The target is a toxin-antitoxin system YwqK family antitoxin from Streptomyces.

Target sequence: MDVLLPERPGQGAKGSYRSDQLDGEWTWYPESDGLLQQGAFADGAQHRTWRRWHATGNLLDEGTYAMGKKTGEWVTYGTEGKEQTRKNHR

Starting binder, an antibody Fv with heavy (H:) and light (L:) chains: VH: QVQLVQSGAEVRKPGASVKVSCKASGDSFRSYTYSWVRQAPGQGLEWMGGIIPILGIANYAQAFQGRVTITANESTSTAYMELSSLRSEDTAIYYCARLNHTYYYLEYWGAGTLVTVSS VL: DIQMTQSPSTLSASIGDRVTITCRASEGDDDGLAWYQQKPGKAPKLLIYKADILESGAPSRFSGSGSGTDFTLTISSLQPDDFATYYCQQGSLLLSTFGGGTKLEIK

Co-folded model of the target and the binder:
């Protein structure tokens, strides 16, 4: 039930349309000078899969956080969608 | 074009609590992370914690867990930091700052609030 | 929490010198690596973000480099205005850590 272009209640970031769990997923629609981001929090820290997008709408990067620390493979993409880097975080 | 205006200097005795405010000017208070950073005399910068007001989510540095509470009031565009069980080593300047969400640096800083803890 | 080890803690140098300050992160993330300058009685001021991007308005003699866990701030030719304390910082949406600082003094 993720919505890419939902009505915002004002300017800036907003929660996902649905989040009623302790560590539910949030969609971040930051100010015009920020990046669209999506992911979950657990105990006040970024957790599980996180994604960011270029202003063009193409994916900028994707990877996993474990309690606020990047883990596993993180991939970045150019504005046209081509993979640019791949970095493993231990 | 954001200004962060902090409350005035505080004096406290050991064992008391102190609450410092940080009023943000400009748009979209609710959408940004507001952090608290302290600096004791002659010492380095120490990140204490931060809050994202729209989410109501706060996180704290391990060293302050259990003694610090960070809150926000969206209707007044004000963030708060409360430090309890004060000790003399808590004497410091306490800064609030707003995070840039693209590259996670502290972009706007308040002028700081001196908190003095003395018996 | 991420640990940041900054060195040296104090550096003496003369005007015109090239100086280098290093920062090592326990867990590397170039995206969140920043450098700040602080003068006495003032809040810190951003110099470098994303490890190597100079903040607009910062002098071009400042540069950042590094990736992974090892990062460097360089001043190519030290000027009188550069005597200050410098901090690296690793940040994320809700977690940050500063290095211990480097006080740059006149020799």
């Amino acid at each position: 039930m993720d919505v890419l272009l939902p009505e915002r209640p004002g300017q800036g970031a907003k929660g996902s349309y649905r989040s009623d769990q302790l560590d539910g997923e949030w969609t971040w629609y930051p100010e015009s000078d920020g990046l669209l981001q999506q992911g979950a929090f657990a105990d006040g820290a970024q957790h599980r899969t996180w994604r960011r997008w270029h202003a063009t709408g193409n994916l900028l990067d994707e990877g996993t956080y474990a309690m606020g620390k990047k883990t596993g493979e993180w991939v970045t993409y150019g504005t046209e969608g081509k993979e640019q880097t791949r970095k493993n975080h231990r | 074009q954001v200004q962060l205006v902090q409350s005035g200097a505080e004096v406290r005795k050991p064992g008391a609590s102190v609450k410092v405010s940080c009023k943000a000017s400009g748009d979209s208070f609710r959408s940004y992370t507001y952090s608290w950073v302290r600096q004791a005399p002659g010492q380095g910068l120490e990140w204490m914690g931060g809050i994202i007001p729209i989410l109501g989510i706060a996180n704290y540095a391990q060293a302050f867990q259990g003694r610090v509470t960070i809150t926000a009031n969206e209707s007044t565009s004000t963030a708060y930091m409360e430090l309890s069980s004060l000790r003399s080593e808590d004497t410091a300047i306490y800064y609030c700052a707003r995070l840039n969400h693209t590259y996670y640096y502290l972009e706007y800083w308040g002028a700081g609030t001196l908190v003095t803890v003395s018996s | 929490d991420i640990q940041m080890t900054q060195s040296p803690s104090t550096l003496s140098a003369s005007i015109g010198d090239r100086v280098t300050i290093t920062c090592r992160a326990s867990e590397g993330d170039d995206d969140g690596l920043a450098w700040y300058q602080q003068k006495p009685g003032k809040a810190p001021k951003l110099l470098i973000y994303k490890a190597d991007i100079l903040e607009s308005g910062a002098p071009s003699r400042f540069s950042g480099s590094g990736s992974g866990t090892d990062f460097t701030l360089t001043i190519s030719s030290l000027q009188p205005d550069d005597f200050a304390t410098y901090y690296c910082q690793q940040g994320s949406l809700l977690l940050s850590t500063f290095g211990g600082g480097t006080k740059l003094e006149i020799k």

Everything here is an in silico prediction: the structures were modelled, and the binding outcomes reflect a model's own rating of the interface, not a measurement. Residues are numbered sequentially along each chain.

### Trial 1: H:R30I/H:Y32L

Both edits lay in the first heavy-chain loop, CDR-H1. H:R30I replaced a long, positively charged side chain with a branched hydrophobic one, and H:Y32L replaced an aromatic ring carrying a hydroxyl with a smaller aliphatic group. The starting complex was not placed reliably enough to say what either old residue touched.

The H:R30I/H:Y32L variant showed essentially unchanged predicted binding to the target, and the parent was kept. The new complex was no better defined, so no contact could be credited or blamed. The pair removed a charge and an aromatic ring together, and their separate effects remained unknown.

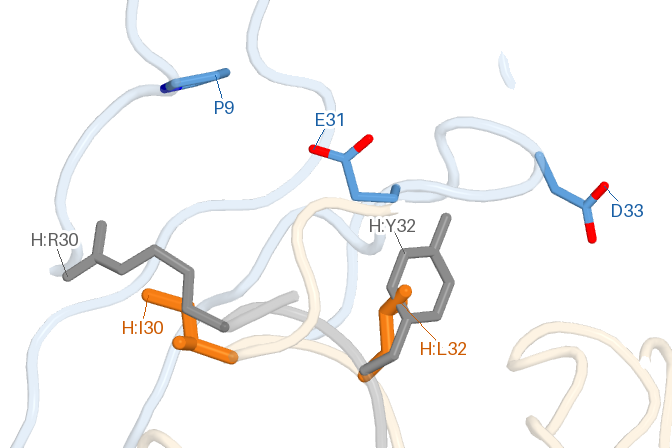
Close-up of H:R30I and H:Y32L with target P9, E31 and D33; the old side chains are gray, the new ones orange and the target's residues blue. The close-ups each come from a single predicted structure, whose polar contacts are dashed; the description keeps to bonds found in a majority of the models.

### Trial 2: H:R30Y

This edit returned to CDR-H1 position 30, exchanging arginine's flexible positive charge for tyrosine's flat ring and hydroxyl. The contacts of H:R30 in the parent were still uncertain.

For variant H:R30Y, predicted target affinity was similar to the parent's, and the edit was not carried forward. The placement of H:Y30 was also unreliable. With neither side chain settled against the target, the model gave no structural basis for preferring one over the other.

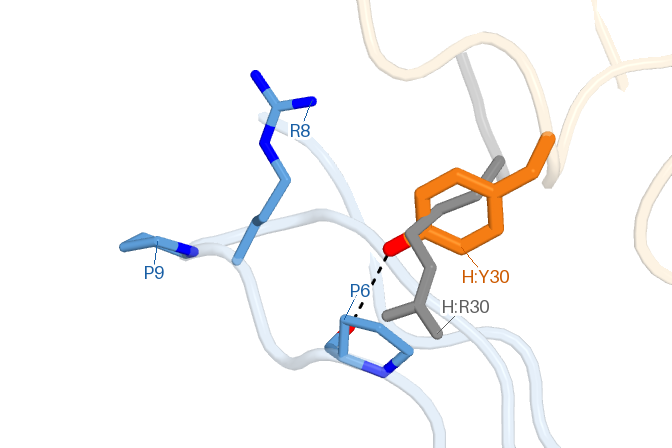
Close-up of H:R30Y with target P6, R8 and P9.

### Trial 3: H:T102S

H:T102 sat in CDR-H3, the central heavy-chain loop. Serine kept its hydroxyl but removed a methyl group, making this a small, conservative edit. What the threonine touched could not be read with confidence.

Introduced into the parent, H:T102S was predicted to produce no net change in binding to the target. The parent stayed as it was. The serine's surroundings were equally unclear, so the result said little about whether the missing methyl mattered.

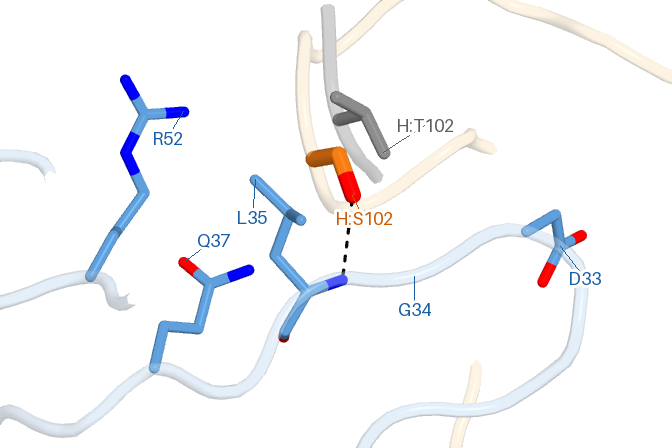
Close-up of H:T102S with target D33, G34, L35, Q37 and R52.

### Trial 4: L:D31G/L:L94R

Both edits were in the light chain. L:D31G, in CDR-L1, removed a negative charge and left a flexible glycine; L:L94R, in CDR-L3, replaced a hydrophobic side chain with a long, positively charged one. Neither old residue had a dependable modelled contact.

The L:D31G/L:L94R variant showed reduced predicted binding to the target, so the parent was retained. The new residues could not be placed confidently either. Together the edits made the light chain more positive, which may suit a target surface containing several lysines poorly, but the trial could not separate the two changes.

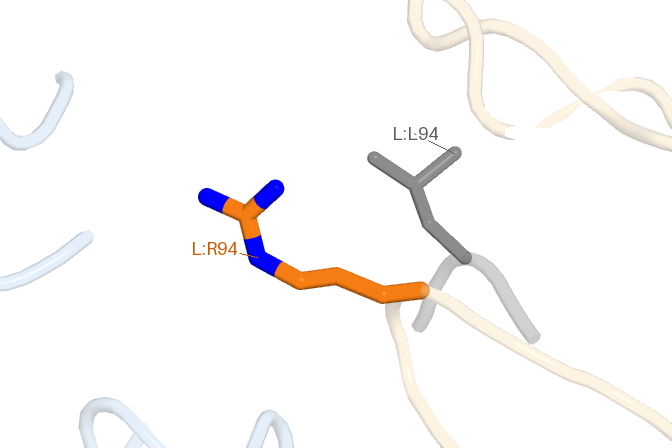
Close-up of L:L94R, with the old binder laid onto the new pose; no target residue is close enough to be drawn.

### Trial 5: H:Y105A

H:Y105 was one of a run of tyrosines in CDR-H3. Alanine cut its large aromatic side chain back to a single methyl group. The tyrosine's role at the interface was unresolved in the parent.

For variant H:Y105A, predicted target affinity was higher than the parent's, and it became the new parent. H:A105 itself made no lasting contact with the target. The gain therefore did not come from a visible new interaction at this position, and the contacts left its cause open.

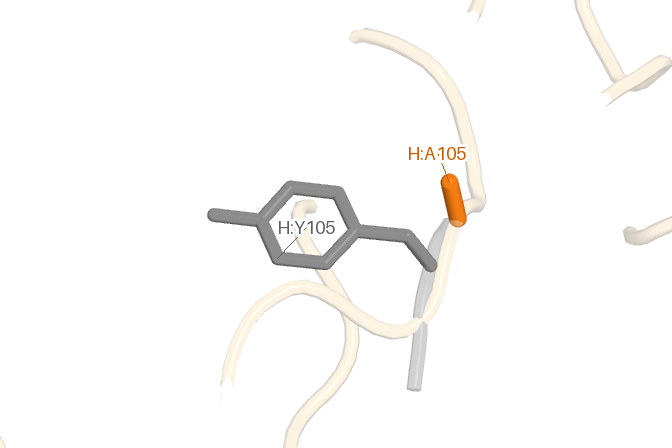
Close-up of H:Y105A; no target residue is close enough to be drawn.

### Trial 6: H:Y32E/H:L55I

In the new parent, H:Y32 in CDR-H1 rested against target S32 and D33 and hydrogen-bonded to D33. H:L55 in CDR-H2 lay against target W28. H:Y32E brought in a negatively charged carboxylate; H:L55I kept the hydrophobic character but moved the branch point closer to the backbone.

Introduced into the parent, H:Y32E/H:L55I was predicted to produce a gain in binding to the target, and both edits were carried forward. H:E32 hydrogen-bonded to the side chain and backbone of target S32, while H:I55 shifted to W26. Elsewhere, H:S31 gained a backbone hydrogen bond to W28, H:I52 met F41 and H:I57 met G44, while H:H101 and H:Y104 lost hydrogen bonds to Q37 and Q46. A carboxylate pairs well with serine, which may have helped, but the two edits were not tested apart.

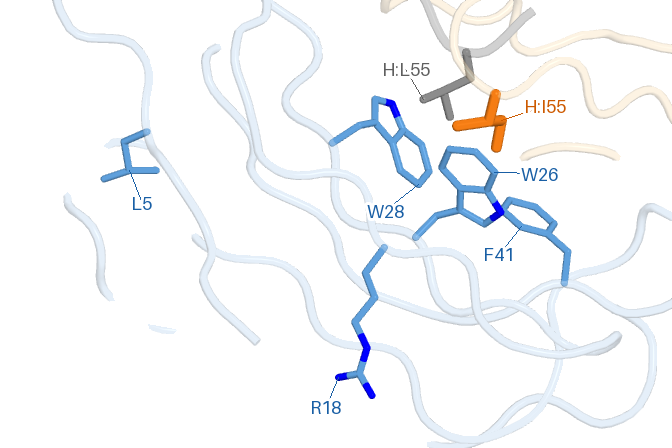
Close-up of H:L55I with target L5, R18, W26, W28 and F41.

### Trial 7: H:S31T

H:S31, in CDR-H1, made a backbone hydrogen bond to target W28, and its side chain hydrogen-bonded to the backbone of target E31. Threonine retained the hydroxyl and added one methyl group.

The H:S31T variant showed much improved predicted binding to the target and became the parent. H:T31 kept both hydrogen bonds and also settled against G12. H:I55 now reached L22, and H:H101 gained packing on W28 and a hydrogen bond to D33; contacts from H:I52 and L:L94 to F41, and from L:G28 to H89, disappeared. The likely benefit was extra nonpolar contact without giving up the hydroxyl.

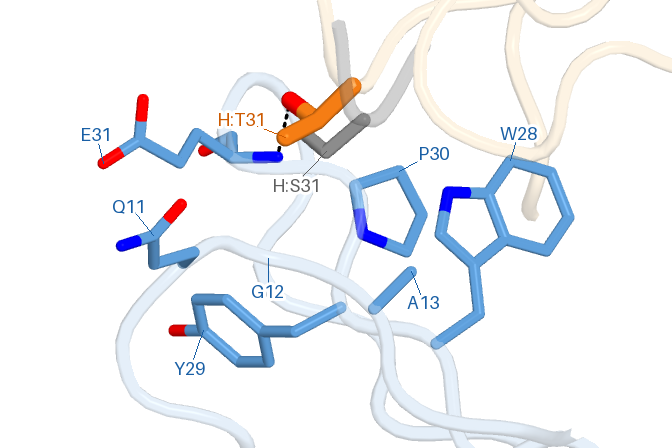
Close-up of H:S31T with target Q11, G12, A13, W28, Y29, P30 and E31.

### Trial 8: H:T102H

In this parent, H:T102 in CDR-H3 made a backbone hydrogen bond to target R52. Histidine offered a larger, polar aromatic ring in place of the compact threonine.

For variant H:T102H, predicted target affinity was lower than the parent's, and the threonine stayed. H:H102 packed against D33 and L35, but the backbone hydrogen bond to R52 was gone. H:H101 also lost its packing on W28, although H:Y104 gained a hydrogen bond to Q46. Losing the link to R52 may have cost more than the added ring contact returned.

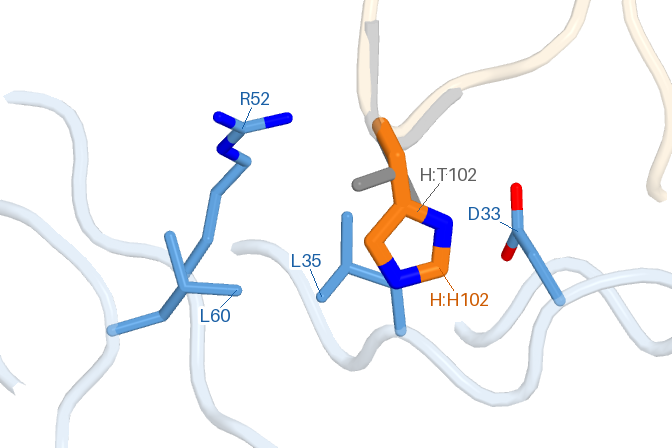
Close-up of H:T102H with target D33, L35, R52 and L60.

### Trial 9: H:I55L

H:I55, in CDR-H2, packed against target L22, W26, W28 and F41 and made a backbone hydrogen bond to Y17. Leucine has the same number of carbons but a different branching pattern.

Introduced into the parent, H:I55L was predicted to produce no net change in binding to the target, and isoleucine was retained. H:L55 kept W26 and F41 but lost its other contacts. H:T31 no longer packed on G12, and H:E32 came close to target D33, which carries the same charge. These changes look unfavorable, so the contacts did not explain the neutral result.

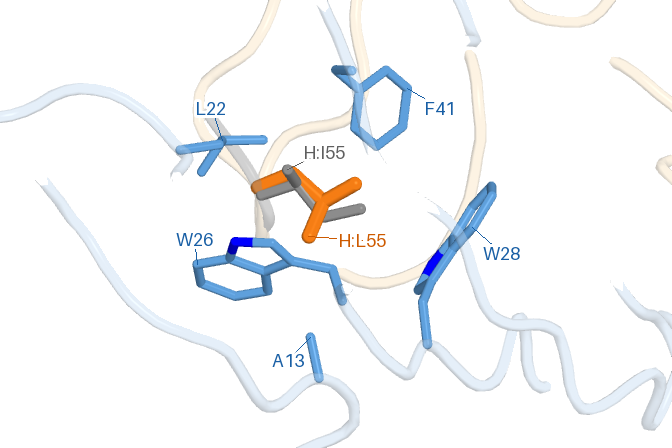
Close-up of H:I55L with target A13, L22, W26, W28 and F41.

### Trial 10: H:S28N

H:S28, near the start of CDR-H1, packed against target E31. Asparagine was larger and carried an amide capable of additional hydrogen bonding.

The H:S28N variant showed strongly reduced predicted binding to the target, leaving the parent in place. H:N28 still packed on E31 and even gained a hydrogen bond to it, while H:H101 lost its contact with W28. The bulkier side chain may have fitted less well, but the local contacts alone did not account for so large a loss.

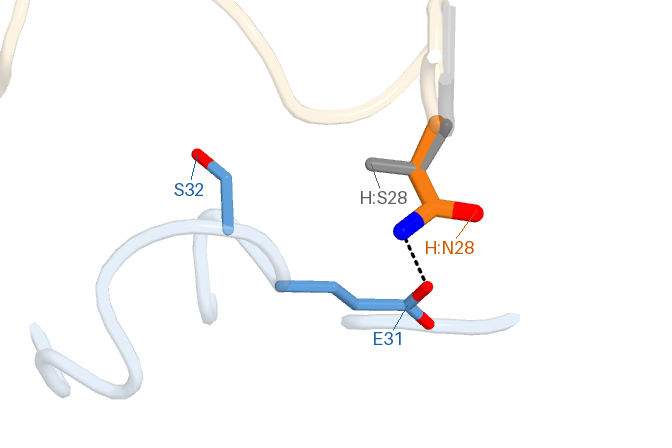
Close-up of H:S28N with target E31 and S32.

### Trial 11: L:D30V/L:S92T

L:D30, in CDR-L1, formed a salt bridge with target K87, while L:S92, in CDR-L3, had only marginal contact with G68. L:D30V removed the negative charge; L:S92T added a methyl group.

For variant L:D30V/L:S92T, predicted target affinity was similar to the parent's, and neither edit was carried forward. L:V30 had no lasting contact, but neighboring L:D31 formed a salt bridge with K87. L:T92 packed on Y65, and L:L93 gained a backbone hydrogen bond to Q46. Against this, L:E27 stopped packing on K69, and L:D29 lost its packing and salt bridge with K70. Substitution by a nearby acid may have softened the loss of L:D30.

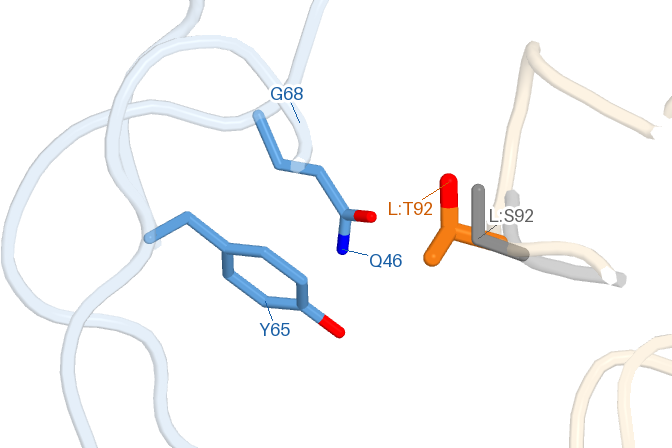
Close-up of L:S92T with target Q46, Y65 and G68.

### Trial 12: H:T33I

H:T33, in CDR-H1, only grazed target W28. Isoleucine replaced its hydroxyl with a larger, wholly hydrophobic side chain.

Introduced into the parent, H:T33I was predicted to produce a loss in binding to the target, so threonine remained. H:I33 packed more fully on W28, and small gains appeared at H:T102, L:G28 and L:L95. However, H:H101 lost its backbone hydrogen bond to D33, and L:L93 lost contact with F41. More hydrophobic contact at one point apparently did not repay the disturbance elsewhere.

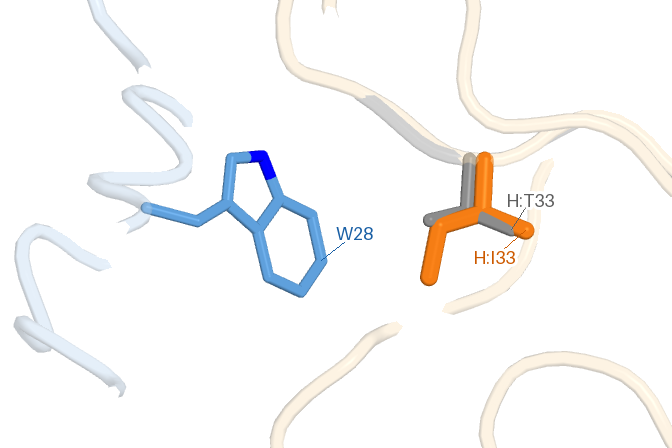
Close-up of H:T33I with target W28.

### Trial 13: H:I54L

H:I54, in CDR-H2, packed against the small target residues G12 and A13. Leucine preserved hydrophobicity but changed the side chain's shape.

The H:I54L variant showed strongly reduced predicted binding to the target, and the parent was unchanged. H:L54 turned to Y17 instead of G12 and A13. H:T31 lost its backbone hydrogen bond to W28, H:I55 lost L22 and H:H101 lost W28, while new light-chain contacts reached H89 and F41. Isoleucine's shape probably suited the G12/A13 surface better.

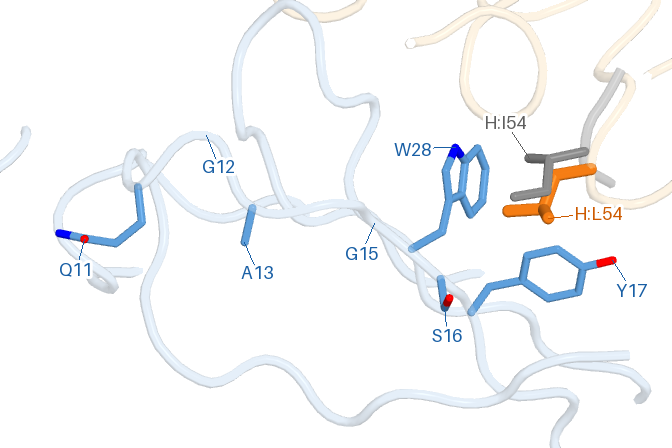
Close-up of H:I54L with target Q11, G12, A13, G15, S16, Y17 and W28.

### Trial 14: H:I57V

H:I57, in CDR-H2, packed against target L22, F41 and G44. Valine was also branched and hydrophobic, but one carbon smaller.

For variant H:I57V, predicted target affinity was higher than the parent's, and valine was carried forward. H:V57 kept all three contacts. The smaller side chain may have fitted this patch with less crowding, though the unchanged contacts could not confirm it.

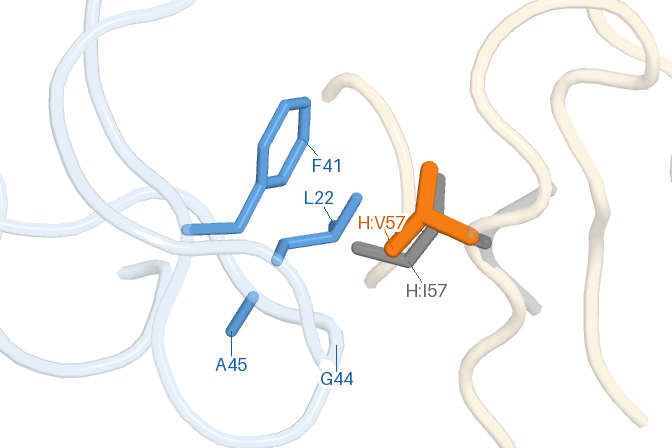
Close-up of H:I57V with target L22, F41, G44 and A45.

### Trial 15: H:I52L/L:L95I

H:I52, in CDR-H2, packed on target W28 and F41. L:L95, in CDR-L3, had slight contact with M67, G68 and K69. Both edits exchanged one branched hydrophobic residue for another.

Introduced into the parent, H:I52L/L:L95I was predicted to produce a large loss in binding to the target, and neither edit was kept. H:L52 held W28 but lost F41; L:I95 made only slight contact with A45 and G68. H:H101 also lost its side-chain hydrogen bond and packing with D33, despite new hydrogen bonds from H:N59 to the G44 backbone and from the L:L93 backbone to Q46. Poorer shape matching is plausible, but the responsible edit was not isolated.

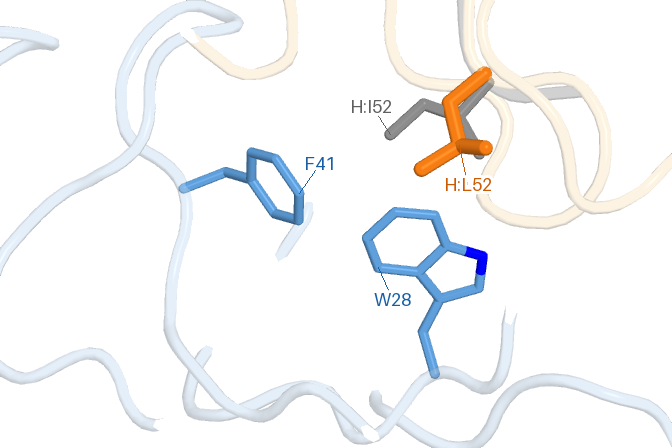
Close-up of H:I52L with target W28 and F41.

### Trial 16: H:A58T/H:T102Y

H:A58, in CDR-H2, sat at the edge of contact with target G44, while H:T102 in CDR-H3 made its backbone hydrogen bond to R52. H:A58T added a hydroxyl and a methyl; H:T102Y introduced a large aromatic ring.

The H:A58T/H:T102Y variant showed essentially unchanged predicted binding to the target, so the parent stood. H:T58 remained marginal beside G44. H:Y102 packed on L35 and L60 while preserving the backbone hydrogen bond to R52. The added aromatic contact brought no clear net benefit in this combination.

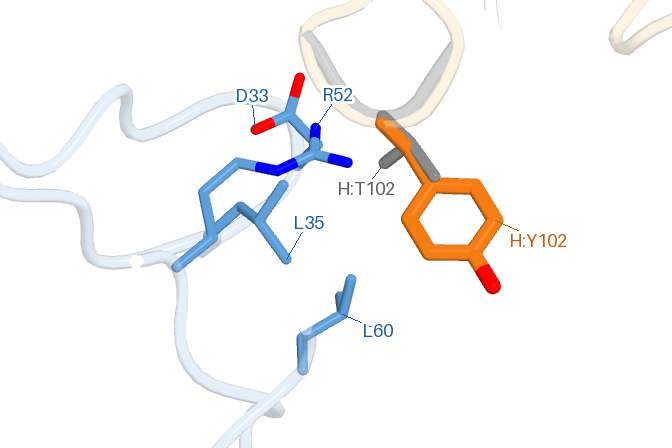
Close-up of H:T102Y with target D33, L35, R52 and L60.

### The final design

The overall best was the parent established by H:I57V. It combined H:Y105A, H:Y32E, H:L55I, H:S31T and H:I57V, with the light chain unchanged, and was predicted to bind far better than the start.

Final binder: VH: QVQLVQSGAEVRKPGASVKVSCKASGDSFRTETYSWVRQAPGQGLEWMGGIIPIIGVANYAQAFQGRVTITANESTSTAYMELSSLRSEDTAIYYCARLNHTYYALEYWGAGTLVTVSS VL: DIQMTQSPSTLSASIGDRVTITCRASEGDDDGLAWYQQKPGKAPKLLIYKADILESGAPSRFSGSGSGTDFTLTISSLQPDDFATYYCQQGSLLLSTFGGGTKLEIK

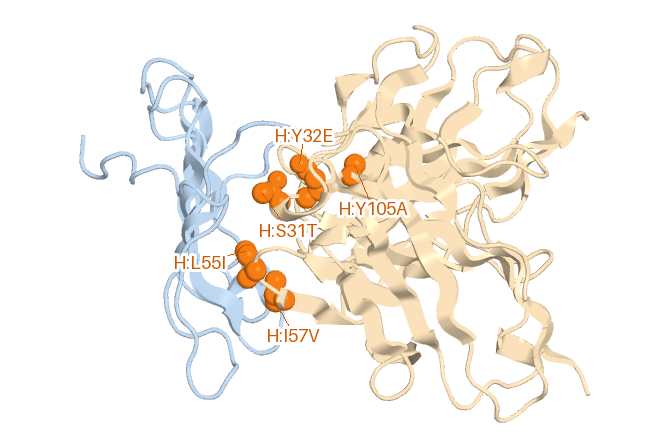
The whole final complex, with the target pale blue, the binder pale orange and the side chains that differ from the start shown as orange spheres.

### What this target wants from a binder

The predictions favor a compact hydrophobic surface from CDR-H2 against target L22, W26, W28 and F41. Isoleucine at H:52, H:54 and H:55 and valine at H:57 supply it in the final design. Shape matters most clearly at H:54, where leucine was strongly unfavorable; H:55 tolerated leucine, and the warning against leucine at H:52 is tentative because L:L95I changed with it.

Around target G12 and E31 to D33, the predictions favor small or hydrogen-bonding CDR-H1 residues: serine at H:28, threonine at H:31 and H:33, and, less certainly, glutamate at H:32. Asparagine at H:28 and isoleucine at H:33 are best avoided, even though each gained a local contact. H:R30 hydrogen-bonds to the Q11 backbone in the final model, but its replacements were tried only before the interface was well defined.

In CDR-H3, H:H101 contacts W28, P30, D33 and R52 and merits preservation, though it was never edited. At H:102, threonine's backbone link to R52 is worth keeping; histidine lost it and fared worse, whereas tyrosine kept it and was neutral alongside H:A58T. Alanine is favored over tyrosine at H:105, for reasons the contacts do not reveal.

On the light chain, acids at L:27, L:29, L:30 and L:31 suit target lysines K69, K70 and K87, with some apparent redundancy at L:30. L:L93 adds hydrophobic contact with W28, F41 and W50. Adding positive charge here looks unwise, though that caution rests on a paired edit. Across the interface, the predictions favor close fit and retained hydrogen bonds over sheer size.